Designing an antibody against NifZ

The target is NifZ, a nitrogen fixation protein from Oceanospirillaceae. The site is a patch of strands and neighboring loops, where hydrophobic side chains sit among polar groups and exposed backbone.

Target sequence: MHELLDDPMAGEPEGPLLRCYPALQKGDVVFAATTLVNDGSIPGVEQNQILAEPGTMGMLVNAGHLEEDPAQELLLVGFHLPDGQLVMVTCLPDEISPDAPETALAGS

The binder is an antibody Fv, numbered sequentially along each chain.

Starting heavy and light chains: VH: EVTLKESGPALVKPTQTLTLTCTFSGFSLDTEGMTFGWIRQPPGKALEWLANILGLDVKFYNPSLKNRLTISKDTSKNQVVLTMTNMDPVDTATYYCARIVVFVFTVWGQGTMVTVSS VL: DIQMTQSPSSLSASVGDRVTITCLASEDRPVLLAWYQQKPGKAPKLLIYATSKLQSGVPSRFSGSGSGTDYTLTISSLQPEDFATYYCQQVRRLPLTFGGGTKVEIK

A model of the two together, with the target as the first chain:
């Protein structure tokens, strides 16, 4: 996982939090677009344990970009595991969807 | 099953700071990953969300209450604490703590009535 | 902020009736709803989450549906223990907001 960089106190932001998803704000619900697994960086969660599957609901906690590539935006998303434990996952834009898939509405 | 119980003063004078403590028990989970919130309900009125604490230190507050609120969690004491400054009679309400899973309030405490009057 | 307009504010119905409660979201975008039941002097209890999913232990006579701005809670056959006030809550965006409530009285 790459380090998330943000600017939370540069004054009140006038533009969107994310250019890739300009309507998203902190505290918005988002959905996993792919299977996310623990690469070993989350304490108390087994390495390679599934953190989210496509359609799993999460909360956008923060946003940033790769330090070495400021054009590559990153999303910090909180997911609840089946036992109710919250995990924070740094996601790429294509790993996240701002819209509920039909399967999440029907069966997740 | 997680259970929750609110405690704190039943009567507060205007301008004073309210401190409410929610004690949680009956869990089989890692308490650092648990997420909680506070909700209030004035007598005969609808529910109003106050604050959430996600995990240890990710916090969100109702902006309508500006900088009056502080939420914290002490996992060593199994407690979530809400502080609300500059209390006013309009803040008279039943205050609930609740566990959050999948961004809904899945388990609620019984609530504690707080009256703000001279 | 997303406002939830809940209707009706109160209703009376007989045991066995089908009851429908409506919440309208102020934004024309999908919201995920939770529904809560609150009996007098008690804390709210979660009934429905993610618009249509039934919480464990909740009787199957309760169901939720909706999309866009229009969402409903249905009680297919009202029982005496269903006397309560019902609240919807949107979970799409902070601040979390509740509907004004619907008081269900059983005749």

At the start, heavy CDR-H3 rests against target M57 through M59 and H80, while light CDR-L3 meets target G27 through V29. All structures and binding outcomes here are computational estimates, and none has been measured. Each round starts from the running best, and only improvements carry forward.

Round 1 tries light K53Q, which does not appreciably alter predicted affinity. This CDR-L2 lysine only grazes target S108, and glutamine finds no lasting partner, so little seems to depend on it.

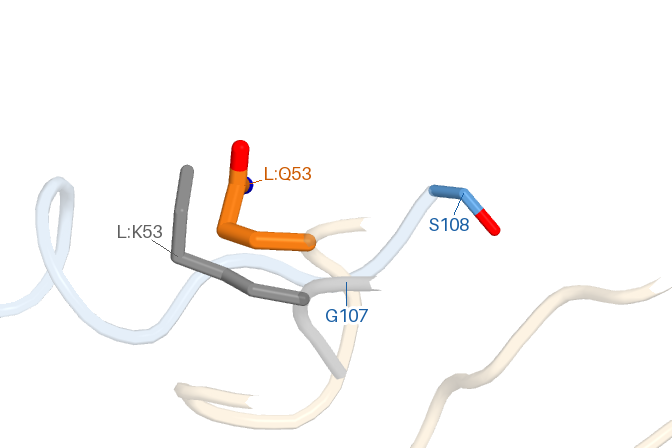
Light K53Q near target G107 and S108, with the old side chain gray, the new one orange and the target blue. Here and below, any dashes link polar atoms that lie close in one sampled model; the text goes by what most predictions agree on, which may be fewer bonds.

In round 2, heavy L54W loosens the predicted grip. Leucine in CDR-H2 lies against target L86, and tryptophan also reaches target M59, G78 and H80. But heavy F103 trades target M57 and G58 for V29, suggesting that the bulky ring disturbs its neighbors' fit.

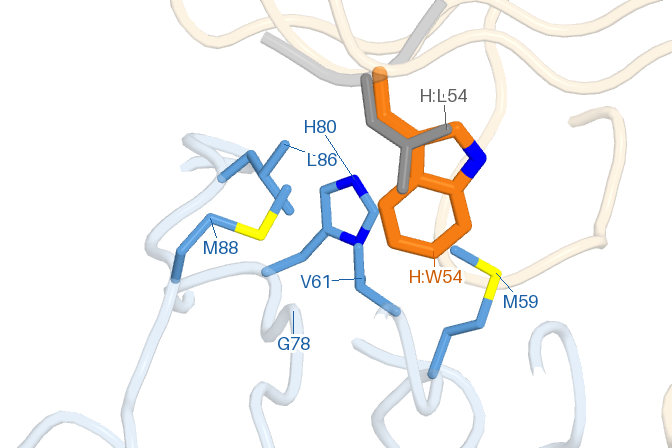
Heavy L54W among target M59, G78, H80 and L86.

With heavy L29Y in round 3, the binder is expected to bind about as tightly. This CDR-H1 position exchanges packing against target D83 for a hydrogen bond to its backbone, apparently an even trade.

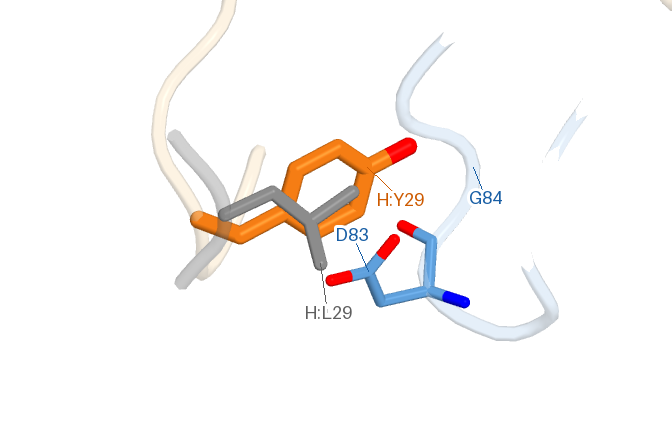
Heavy L29Y beside target D83 and G84.

Round 4's variant, heavy L29K, brings no predicted gain or loss. Lysine merely brushes target D83, which implies that leucine's closer contact contributes little.

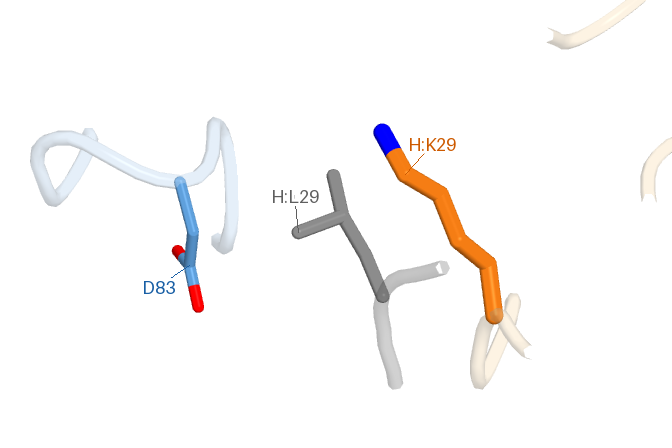
Heavy L29K beside target D83.

In round 5, the modelled affinity with heavy G33L roughly equals that of the running best. Leucine adds contact with target Q85 and keeps this CDR-H1 position's hydrogen bond to target L86, a link between backbones that needs no particular side chain.

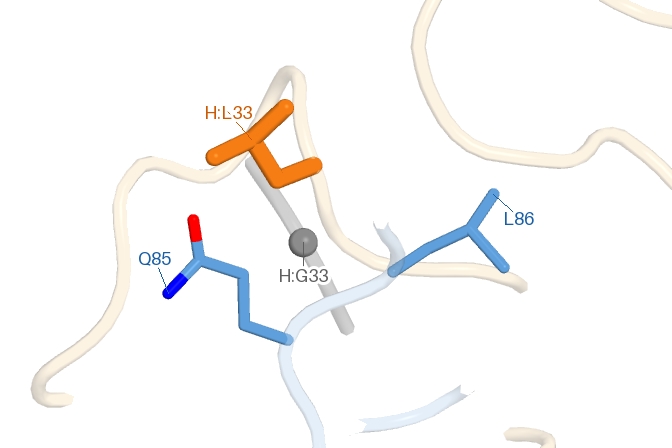
Heavy G33L with target Q85 and L86.

For round 6, heavy G33M, the predicted outcome is essentially no change in affinity. Methionine retains the same backbone bond to target L86 and adds no packing of its own.

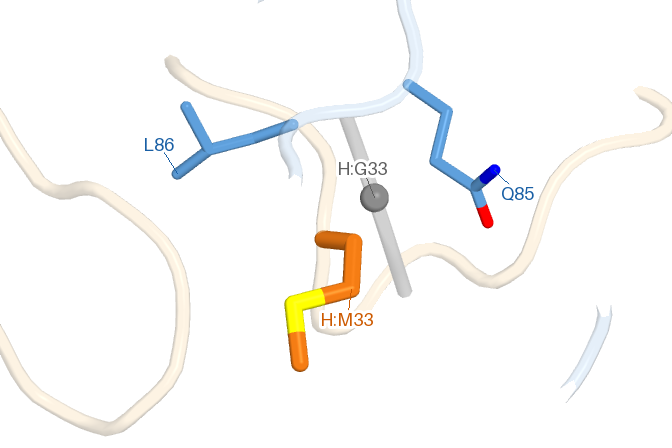
Heavy G33M with target Q85 and L86.

Round 7 pairs heavy F60I with light R29F, and predicted affinity decreases. The CDR-H2 phenylalanine covers target K26, G27 and M59, whereas the shorter isoleucine hardly reaches M59. Light position 29, in CDR-L1, has no stable target contact either way. Losing the heavy chain's ring is a plausible cause, though the two mutations are not tested separately.

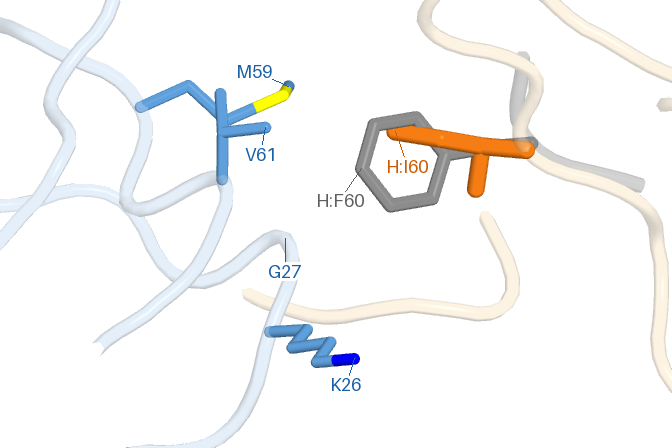
Heavy F60I near target K26, G27 and M59.

In round 8, light R93M loosens the predicted grip drastically. The CDR-L3 arginine forms a salt bridge with target D28 and a hydrogen bond to the backbone of target A23. Methionine's side chain can supply neither, so the loss may reflect leaving D28 without a polar partner. The variant cannot be placed reliably on the target, which leaves its contacts unknown.

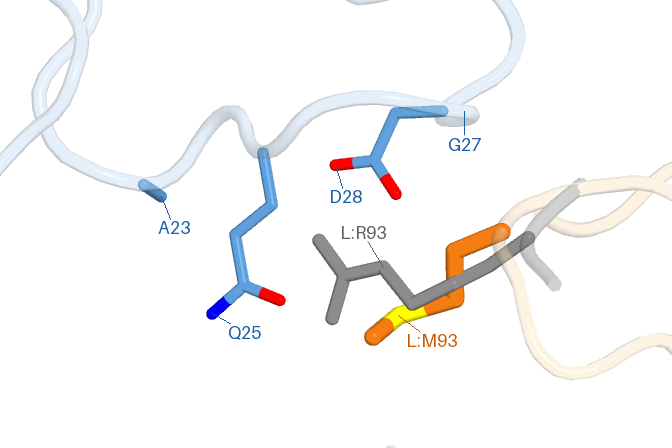
Light R93M near target A23, Q25 and D28.

With light S52G in round 9, binding is expected to be about as tight. This CDR-L2 serine has no consistent partner, and glycine only skims target S108. The starting design remains the running best.

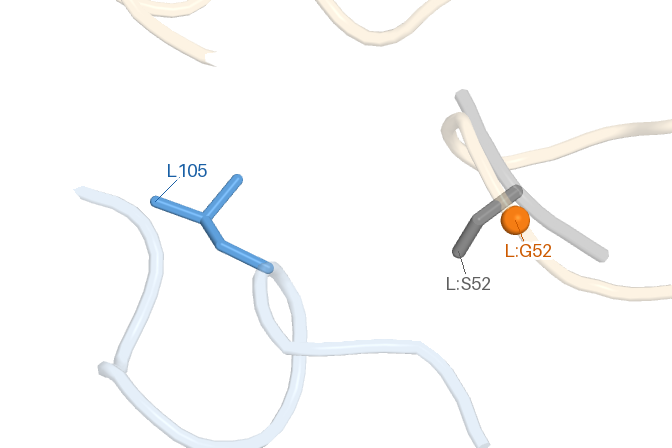
Light S52G near target L105.

Round 10's variant, heavy F103W, is a keeper, predicted to bind better. Phenylalanine in CDR-H3 sits against target M57, G58, M59 and H80. Tryptophan settles against target G27 and M59 and hydrogen bonds to the G27 backbone, while light R93 gains contact with target Q25. A larger ring with a hydrogen bond donor probably suits this mix of methionine and exposed backbone.

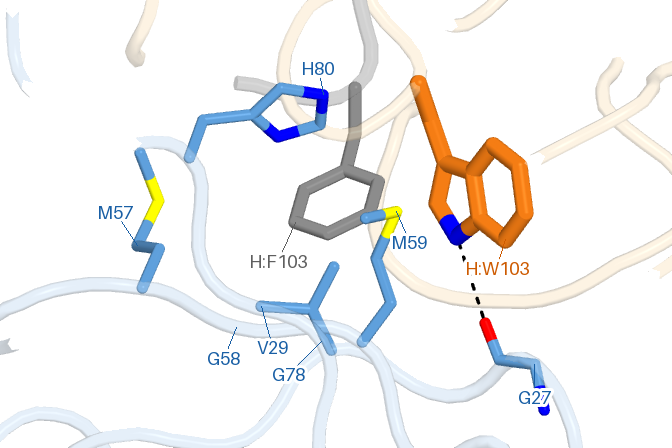
Heavy F103W among target G27, M57, M59 and H80.

In round 11, the computed affinity with heavy D30Y and heavy L54Y trails that of the running best. Heavy position 30, in CDR-H1, stays at the fringe of target Q85. Heavy L54 now touches target M59 and L86, and tyrosine keeps only M59. This again suggests that a large aromatic fits poorly there, although D30Y may share the blame.

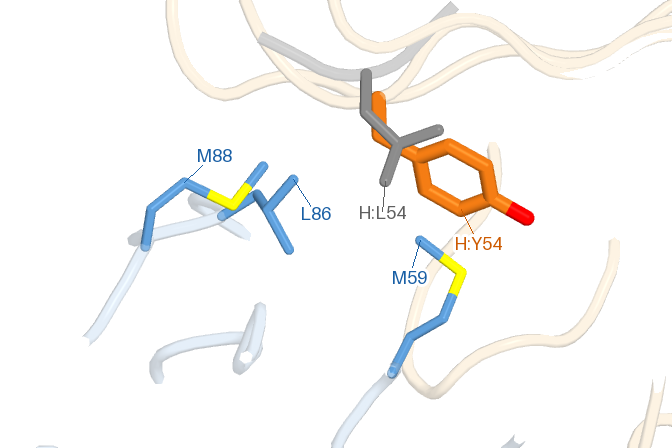
Heavy L54Y near target M59, L86 and M88.

For round 12, light L32Y, the predicted outcome is a gain of affinity, and the mutation carries forward. Tyrosine keeps this CDR-L1 leucine's contacts with target V29, F31 and M57 and extends to A100. Broader coverage of that hydrophobic patch seems to outweigh the loss of light R92's hydrogen bonds to the backbone of target V29 and P98.

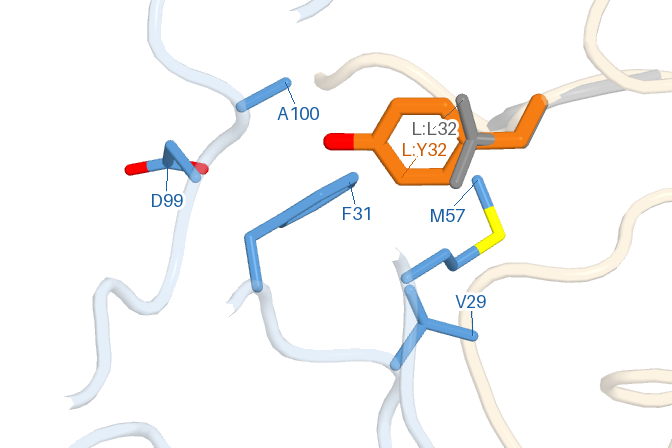
Light L32Y among target V29, F31, M57 and A100.

Round 13 repeats heavy G33L on the updated design, and predicted affinity is largely unaltered. Leucine again adds contact with target Q85 while preserving the backbone bond to target L86. Glycine stays.

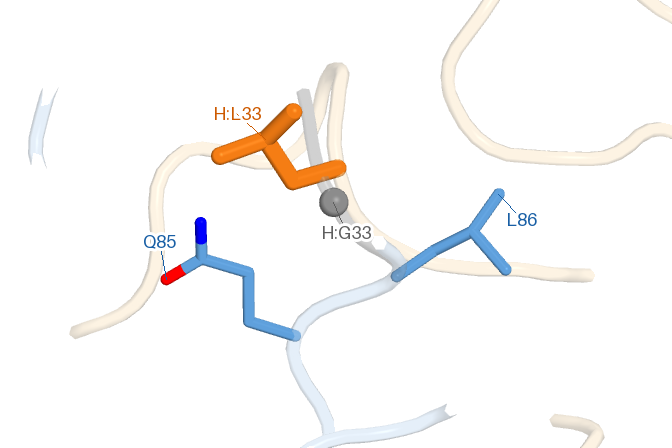
Heavy G33L beside target Q85 and L86.

In round 14, with heavy T35V and heavy V102D, the modelled grip neither tightens nor loosens. In CDR-H1, valine leans on target L86, which threonine only grazes. In CDR-H3, aspartate gives up valine's contact with target M57, and its backbone hydrogen bonds to target H80. Heavy W103 leaves target G27 and picks up M57. These exchanges may cancel out, and the pair is set aside.

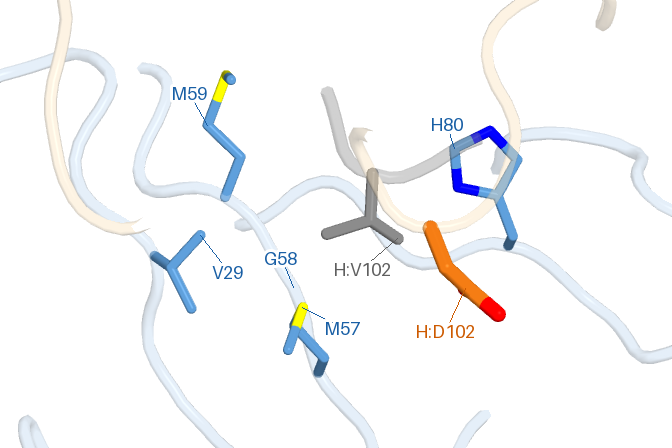
Heavy V102D near target M57, M59 and H80.

With heavy V102D and light L96W in round 15, the binder is expected to bind more tightly, and both are kept. Aspartate makes the same trade as before. In CDR-L3, tryptophan reaches target M59, whereas leucine has no regular contact. Meanwhile, heavy T35 gains a hydrogen bond to target H80, heavy L54 loses target M59, and heavy W103 again leaves target G27. A ring against methionine is a plausible benefit, but neither mutation is tried alone, so the credit belongs to the pair.

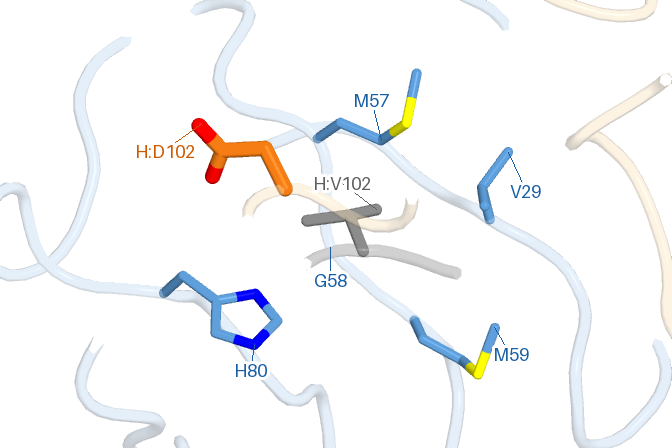
Heavy V102D with target V29, M57, M59 and H80.

Round 16's variant, light R93N, shows no predicted gain or loss, so arginine stays. Asparagine replaces the salt bridge to target D28 with a hydrogen bond and gives up target A23 and Q25. Set beside methionine, tried on an earlier design, this suggests that a polar partner for D28 matters more than positive charge.

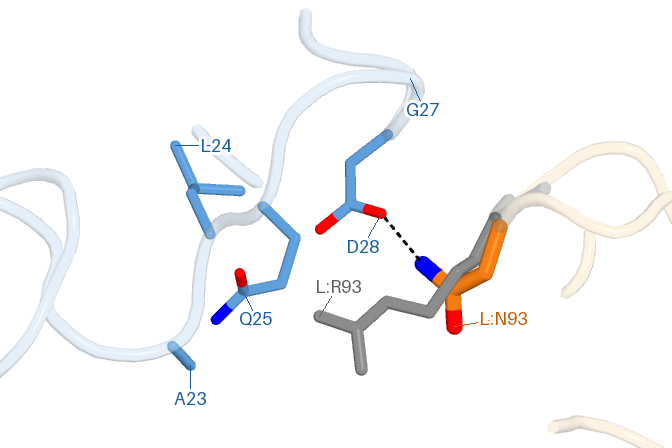
Light R93N near target A23, Q25 and D28.

The best design overall carries heavy V102D and F103W with light L32Y and L96W. It is predicted to bind far better than the start, and its interface is modelled with confidence.

Final heavy and light chains: VH: EVTLKESGPALVKPTQTLTLTCTFSGFSLDTEGMTFGWIRQPPGKALEWLANILGLDVKFYNPSLKNRLTISKDTSKNQVVLTMTNMDPVDTATYYCARIVDWVFTVWGQGTMVTVSS VL: DIQMTQSPSSLSASVGDRVTITCLASEDRPVYLAWYQQKPGKAPKLLIYATSKLQSGVPSRFSGSGSGTDYTLTISSLQPEDFATYYCQQVRRLPWTFGGGTKVEIK

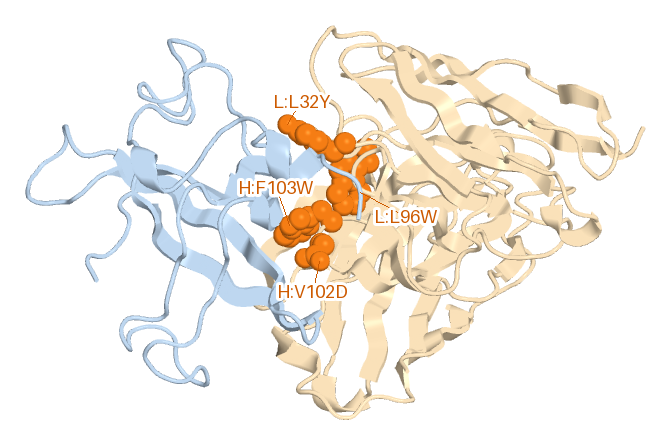
The final complex, with the target pale blue, the binder pale orange and the mutated side chains as orange spheres.

Against NifZ, the predictions favor large aromatic side chains at particular spots on the hydrophobic strands. Tryptophan at heavy 103 ends up covering target M57 through M59, G78, H80 and L86, with a hydrogen bond to the M57 backbone. Tyrosine at light 32 spans target V29, F31, M57 and A100. Tryptophan at light 96, against target M59, is favored together with aspartate at heavy 102.

Around that core, they favor arginine or asparagine at light 93 to partner target D28, leucine at heavy 54, and probably phenylalanine at heavy 60. Heavy 29 and 33 and light 52 and 53 tolerate the substitutions tried without benefiting. The predictions argue against bulky rings at heavy 54, tentatively against shrinking heavy 60, and most strongly against a nonpolar side chain facing target D28.